Nanobody substitutions against a GRAM domain-containing protein

The surface covered by the nanobody comprised β-strands and adjoining loops of a GRAM domain-containing protein from Paenibacillus pini. All structures were computed, and each effect was inferred by comparing predicted interfaces rather than measured.

Target sequence: MQMKTTGEILLTKPANLFRGMEAVGGKLKITGDRVIFNATRLNVQRDSLEIPMSDIQEVERRNTLRIVPNGITIKLRSGKEYRFVIKDRDQVIELIHNKIGK

Starting nanobody: QVQLQESGGGTVQPGGSLKLSCSAAPEFARRVFFMGWFRQAPGQEREFVAGILLGSDITYYADSVKGRFTISRDNAMNAVYLQMNSVKAEDTAVYYCAAVRLRRGSDPGQYKYYWGQGTQVTVSS

Backbone model:
């Protein structure tokens, strides 16, 4: 029996992705092999960002505002970085670290 | 013209309730990613009370108001509300609506605060 192991969602949290001059609201999802961001329906920005765990070099705490102490940066092996503010960031960081062997 | 307009301040008894509103002008609101409330009592520094990230609706509260105050927003009205319950004498202050926008140039961490004129809340026994 073929088994579909990718795409199972392990965690979903409300988040904003900082993209250009926008802080796009949406949901960040983690699967066994990906980090996925889906913008909410009300944003005019293109909808999804999908990052294979294998592309991730590091994820670290990085606050956008002093009063918003739940920012993270996902750093890719390519040198590209994505900045989020995310609910329960420590849980998210721990899960990503487990998947990338940190 | 006013970019942020507060309303709803006034006098309330200890243990009572009051609801503050802040509306943002439509063109200004388009680039706002965070709205919230700060307060300042005489002789004190302005302090954070509550805030909300627009789009994700992640909320933040100062420890002194957790469980008593609730921030909410109305997407259609470009407005945020502060429901103040179980108010105490120490809640007496001028309450300022704040909005935060990202600055031009797209540098992560580049942002600017914008403030309303303030509305007085007085908790009198």
């Amino acid at each position: 029996m073929q088994m579909k192991t990718t795409g199972e969602i392990l965690l979903t949290k409300p988040a904003n992705l900082f993209r250009g001059m926008e802080a796009v609201g949406g949901k960040l999802k983690i699967t066994g092999d990906r980090v996925i961001f889906n913008a909410t329906r009300l944003n005019v920005q293109r909808d999804s960002l999908e990052i294979p765990m294998s592309d991730i070099q590091e994820v670290e705490r990085r606050n956008t505002l002093r009063i918003v102490p739940n920012g993270i940066t996902i750093k890719l092996r390519s040198g590209k970085e994505y900045r989020f503010v995310i609910k329960d960031r420590d849980q998210v960081i721990e899960l990503i670290h487990n998947k990338i062997g940190k | 013209q006013v970019q942020l307009q507060e309303s709803g301040g006034g006098t309330v008894q200890p243990g009572g309730s009051l609801k503050l509103s802040c509306s943002a002008a439509p063109e200004f609101a388009r680039r706002v990613f965070f709205m919230g409330w700060f307060r300042q009592a005489p002789g004190q520094e302005r302090e954070f009370v509550a805030g909300i990230l627009l789009g994700s609706d992640i909320t933040y509260y100062a420890d002194s108001v957790k469980g008593r105050f609730t921030i909410s927003r109305d997407n259609a009205m470009n407005a945020v509300y502060l429901q103040m319950n179980s108010v105490k004498a120490e809640d007496t202050a001028v309450y300022y609506c704040a909005a935060v926008r990202l600055r031009r140039g797209s540098d992560p961490g580049q942002y600017k605060y914008y403030w309303g004129q303030g509305t007085q809340v007085t908790v009198s026994s």

Numbering ran sequentially along each chain, without an antibody scheme. The binder's CDR1 and CDR3 lay against target F18 and L65, its CDR2 reached target P14, N16 and V85, and its framework met target I67. Each mutant was made from, and compared with, the best design so far, termed the baseline.

(1) With G to E at position 105 and S to G at position 106, both in CDR3, the binder was predicted to associate as readily as the baseline. E105 packed against target G20 and M21, where glycine had made no steady contact. The backbone at 106, previously just brushing target G20, hydrogen-bonded to it and to R83. Other packing shifted both ways, and neither substitution was retained.

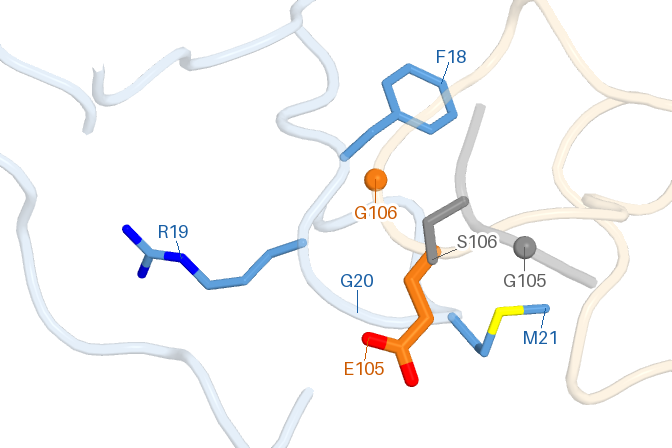
S106G and G105E near target F18, R19, G20 and M21, with the old binder laid onto the new pose (old side chains gray, new orange, target blue). Each close-up shows one of several predicted models, with close polar atoms joined by dashes; some don't hold up in repeat predictions, and the text doesn't count them.

(2) After L to W at position 53 and G to H at position 55, in CDR2, predicted affinity stayed level with the baseline. Tryptophan extended leucine's contact with target V85 to L65, V68 and N70, while histidine remained as peripheral as glycine. Binder F34 lost target I67 and V68, perhaps offsetting the gain. The baseline stood.

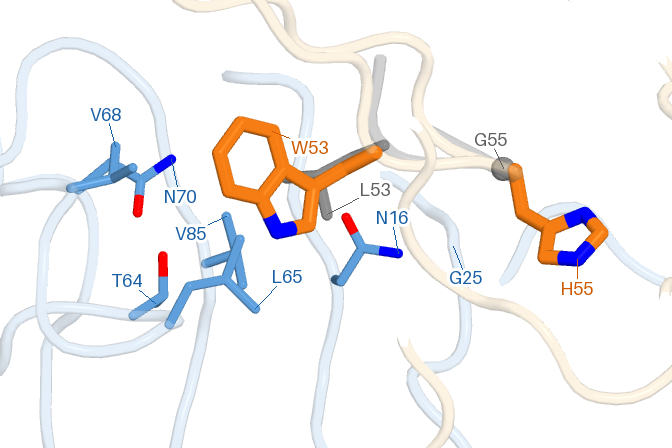
L53W and G55H near target N16, G25, L65, V68, N70 and V85.

(3) With Q to D at position 110 and Y to F at position 113, in CDR3, the mutant likely ranked alongside the baseline and was not kept. Position 110 made no steady contact in either form, and 113 lost only a faint touch on target L65 and I67.

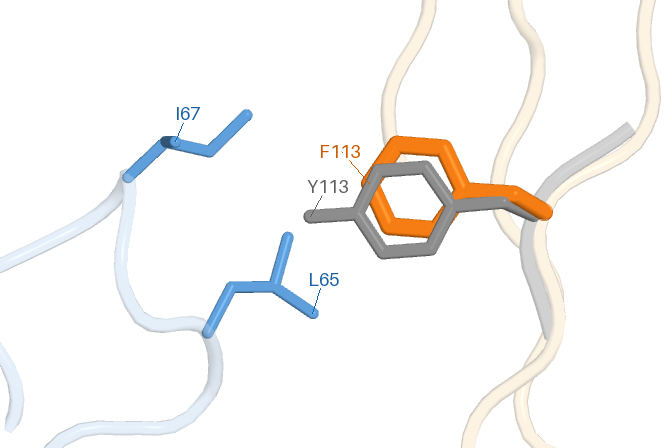
Y113F near target L65 and I67.

(4) The mutant carrying L to F at position 53 (CDR2) and G to D at position 109 (CDR3) was predicted to associate more readily than the baseline. Phenylalanine kept target V85 and added T64, V68 and N70. Aspartate, replacing a barely engaged glycine, formed a salt bridge with target R62. Wider packing and charge pairing were both plausible causes, and the two substitutions went forward together.

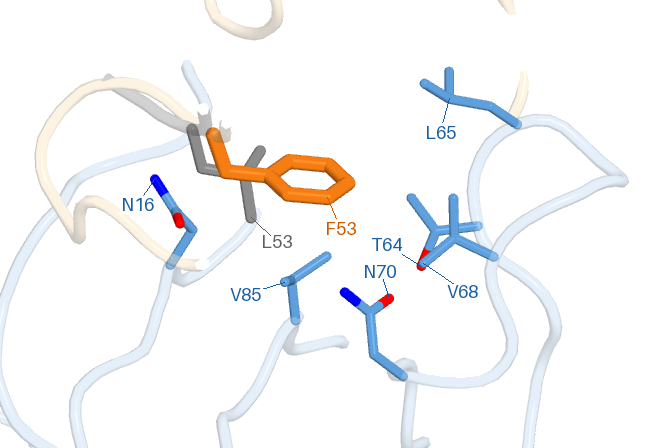
L53F near target N16, T64, L65, V68, N70 and V85.

(5) With L to P at position 54, in CDR2, predicted affinity rose above the baseline. Both residues made a backbone hydrogen bond to target N16, so contacts did not explain the gain. Proline may have stiffened the loop in a suitable shape, and it was retained.

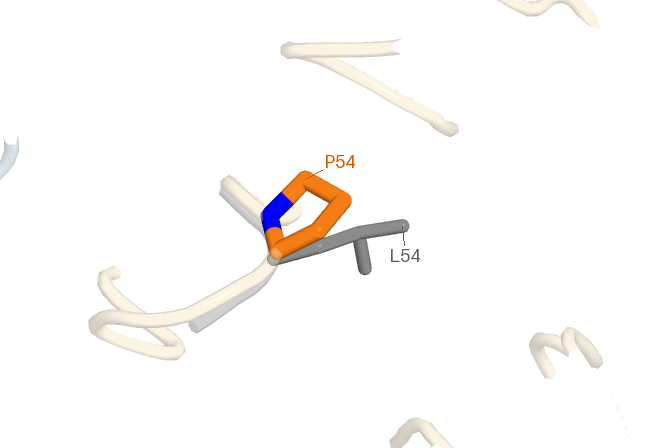
Close-up of L54P.

(6) With S to M at position 56 and Y to E at position 60, in CDR2, the binder likely ranked far below the baseline. Serine had packed against target P14 and A15 and hydrogen-bonded to N16. Methionine lost A15, reached toward G25, G26 and K27, and bonded to N16 through its backbone. Glutamate gave up tyrosine's packing on target P69 but hydrogen-bonded to N70. Either substitution could have been responsible, and both were discarded.

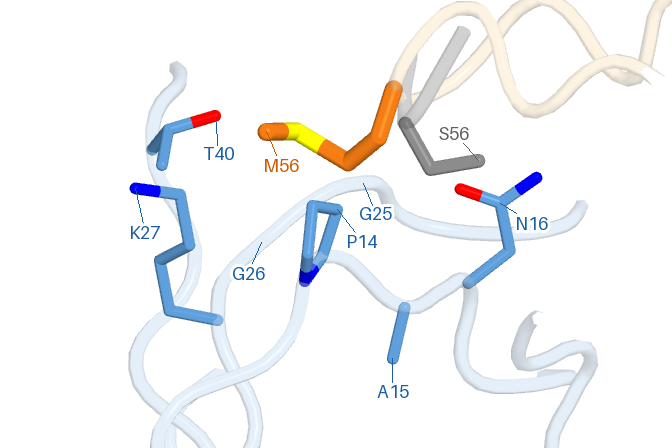
S56M near target P14, A15, N16, G25, G26 and K27.

(7) A mutant with S to L at position 56 (CDR2) and D to E at position 107 (CDR3) was predicted to associate far less readily than the baseline and was dropped. Its placement was too uncertain to assign contacts. D107 had only grazed target R83, so suspicion fell on leucine, which lacked serine's small size and hydroxyl.

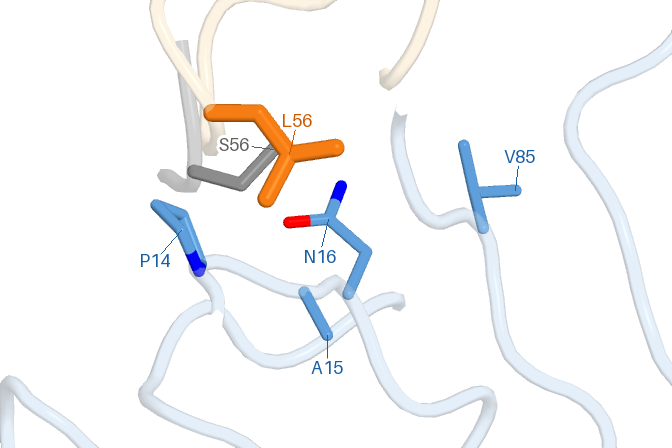
S56L near target P14, A15, N16 and V85.

(8) After F to Y at position 53 and S to H at position 56, in CDR2, predicted affinity sank far below the baseline, which was kept. Again no reliable pose emerged. Every replacement of S56 had been larger, suggesting limited room beside target P14 and N16, although none was tested alone.

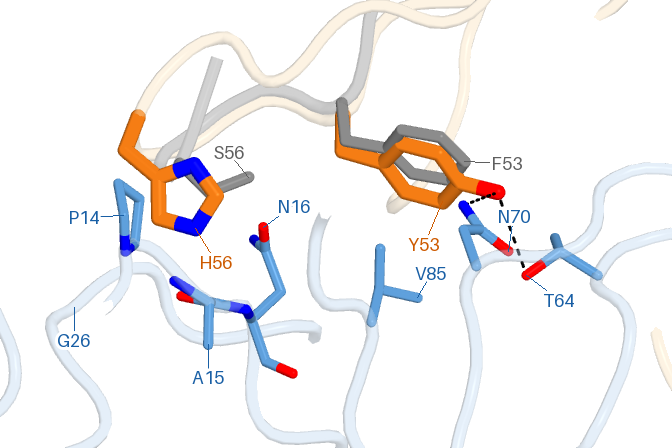
S56H and F53Y near target P14, A15, N16, T64, N70 and V85.

(9) With G to R at position 105 and D to W at position 107, in CDR3, the mutant likely ranked below the baseline and was set aside. Arginine lost even glycine's faint contact with target M21. Tryptophan packed against target R83, which aspartate had grazed, but binder F53 lost target V68 and N70. Added positive charge may have been unwelcome near the target's arginines.

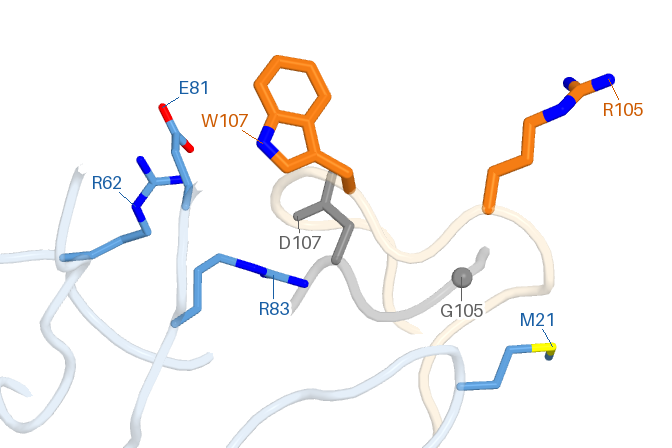
D107W and G105R near target M21, R62, E81 and R83.

(10) With Y to W at position 111, in CDR3, association was predicted to be far less favorable than for the baseline. Tryptophan kept tyrosine's contact with target L65 and added T64, but binder F53 lost target V68 and N70. The larger ring may have disturbed neighboring packing, and tyrosine was kept.

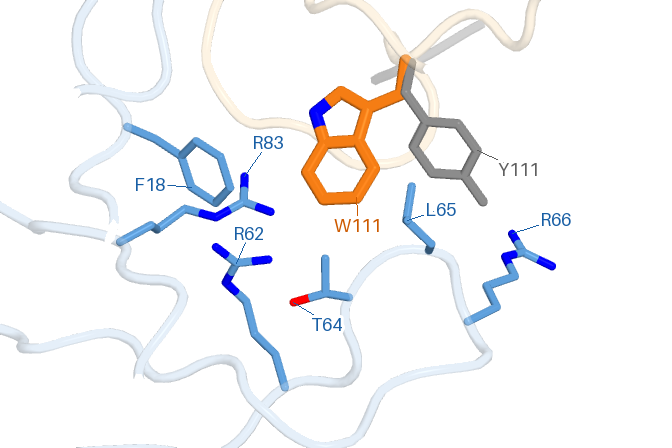
Y111W near target F18, R62, T64, L65, R66 and R83.

(11) After F to Y at position 33 (CDR1) and G to D at position 55 (CDR2), predicted affinity fell far below the baseline. Tyrosine held target F18 and L65 but lost A23. Aspartate formed a salt bridge with target R41 where glycine had been barely engaged, yet neighboring binder S56 lost target P14 and F53 lost V68. The pair was rejected.

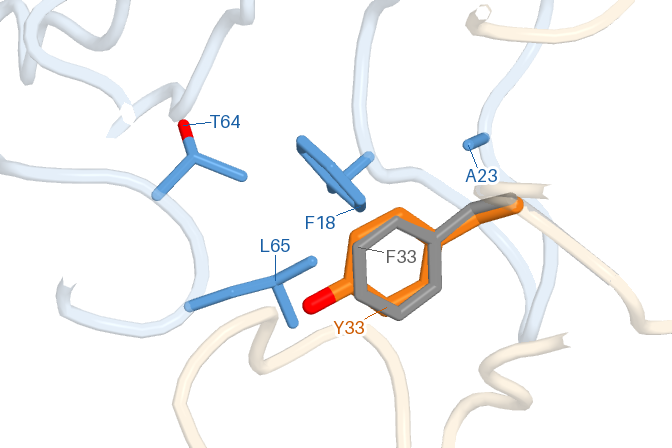
F33Y near target F18, A23, T64 and L65.

(12) With F to Y at position 33 (CDR1) and S to F at position 106 (CDR3), the binder likely ranked below the baseline, which stood. Tyrosine preserved all of phenylalanine's contacts this time, though its hydroxyl may have suited the nonpolar patch poorly. F106 lost serine's packing on target F18 and R19 and only skimmed R83.

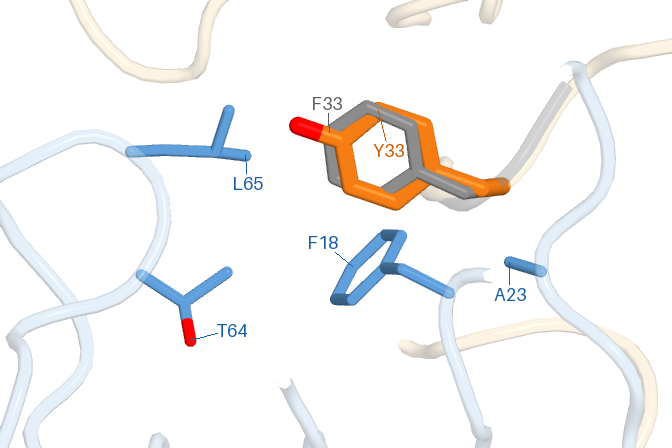
F33Y beside target F18, A23, T64 and L65.

(13) The mutant with F to W at position 33 (CDR1) and F to L at position 53 (CDR2) was predicted to associate far less readily than the baseline. Tryptophan added target T64, while leucine gave up T64, V68 and N70, keeping V85 and gaining N16. Crowding at 33 or thinner packing at 53 could have explained the decline. Neither was retained.

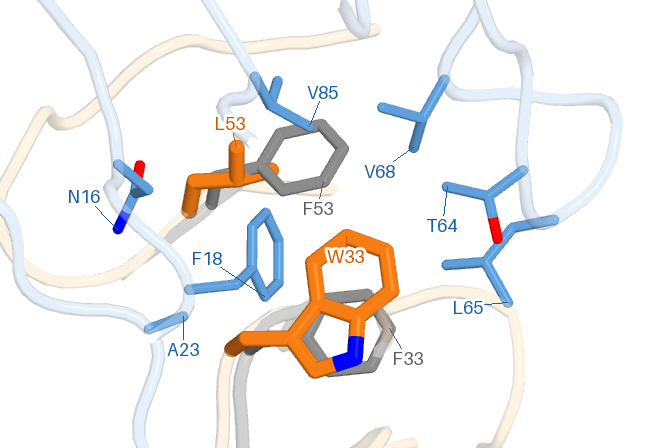
F33W and F53L near target N16, F18, A23, T64, L65, V68 and V85.

(14) With V to A at position 100 and G to E at position 105, in CDR3, predicted affinity rose above the baseline, and both were adopted. Alanine largely withdrew from target L65, whereas glutamate packed against G20 and M21. Binder S106 exchanged packing on target F18 and R19 for hydrogen bonds to G20 and R83. Since E105 had brought no net gain in mutant 1, the benefit may have depended on A100, S106 or the intervening substitutions.

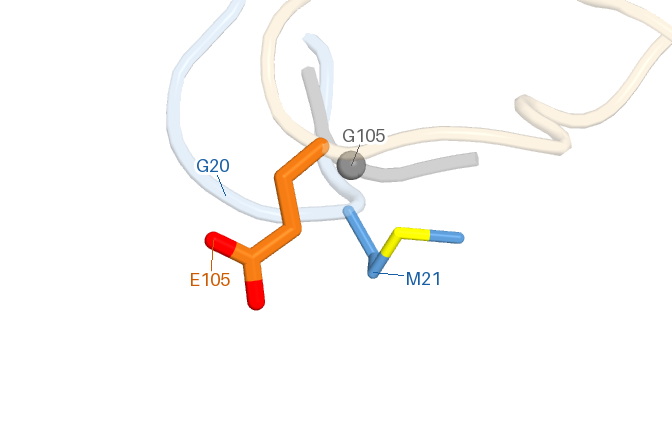
G105E near target G20 and M21.

(15) With G to P at position 55, in CDR2, the mutant likely ranked alongside the baseline and was not adopted. Proline packed against target A23, V24 and G25 where glycine had made only glancing contact. Binder S56, however, lost target P14 and A15, possibly cancelling the benefit.

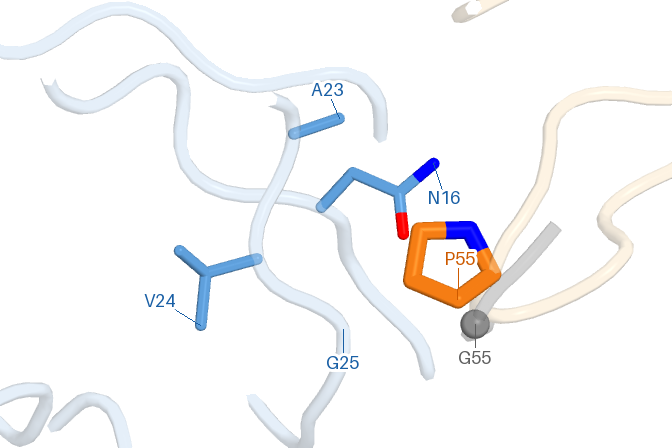
G55P near target N16, A23, V24 and G25.

(16) With R to Y at position 104 and E to Q at position 105, in CDR3, the binder was predicted to associate as readily as the baseline, which remained. Position 104 only brushed target M21 in either form. Glutamine reproduced glutamate's packing on target G20 and M21, suggesting that charge was dispensable there.

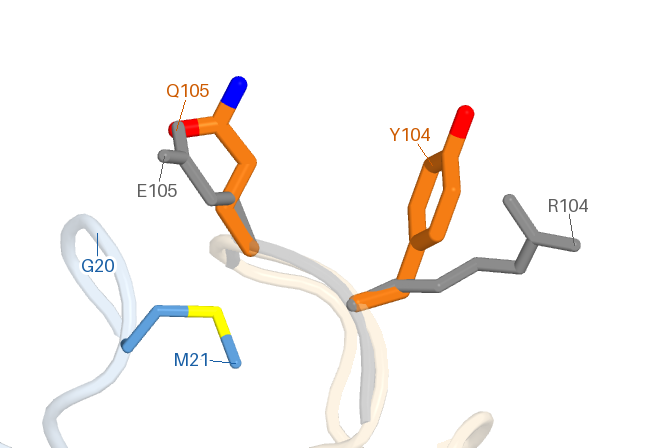
E105Q and R104Y near target G20 and M21.

The best design was mutant 14, carrying F53, P54, A100, E105 and D109. Its modelled interface was confident, and it was predicted to bind far better than the starting nanobody.

Final nanobody: QVQLQESGGGTVQPGGSLKLSCSAAPEFARRVFFMGWFRQAPGQEREFVAGIFPGSDITYYADSVKGRFTISRDNAMNAVYLQMNSVKAEDTAVYYCAAARLRRESDPDQYKYYWGQGTQVTVSS

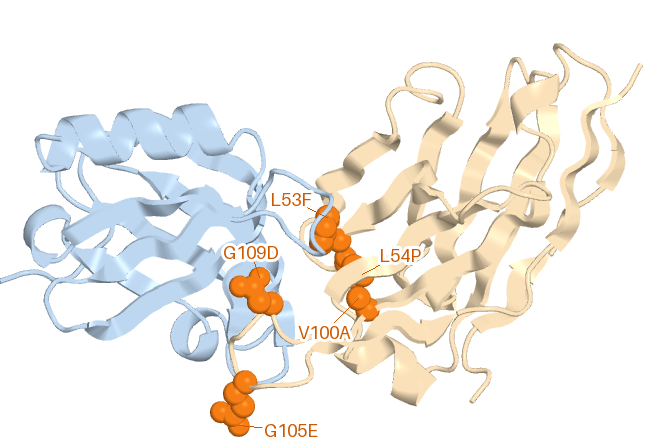
The final complex, with the target pale blue, the binder pale orange and side chains differing from the start as orange spheres.

Overall, the predictions favored aromatic rings of moderate size on the target's nonpolar surface: binder F33 against F18, A23 and L65, F53 against V68 and V85, and Y111 against L65. Binder F38 and F48 covered target I67, and I58 packed against P14 and I86, although these were never varied. In CDR2, the predictions favored proline at 54 and a small, hydrogen-bonding serine at 56 beside target N16. In CDR3, they favored aspartate at 109 opposite target R62, alanine at 100, and glutamate or glutamine at 105 against G20 and M21, each evidenced only in combination. They disfavored tryptophan at 111 and, less certainly because the substitutions were paired, larger residues at 33, 56 and 106 or the R105 and W107 combination. New contacts often brought no predicted benefit when established packing was lost elsewhere.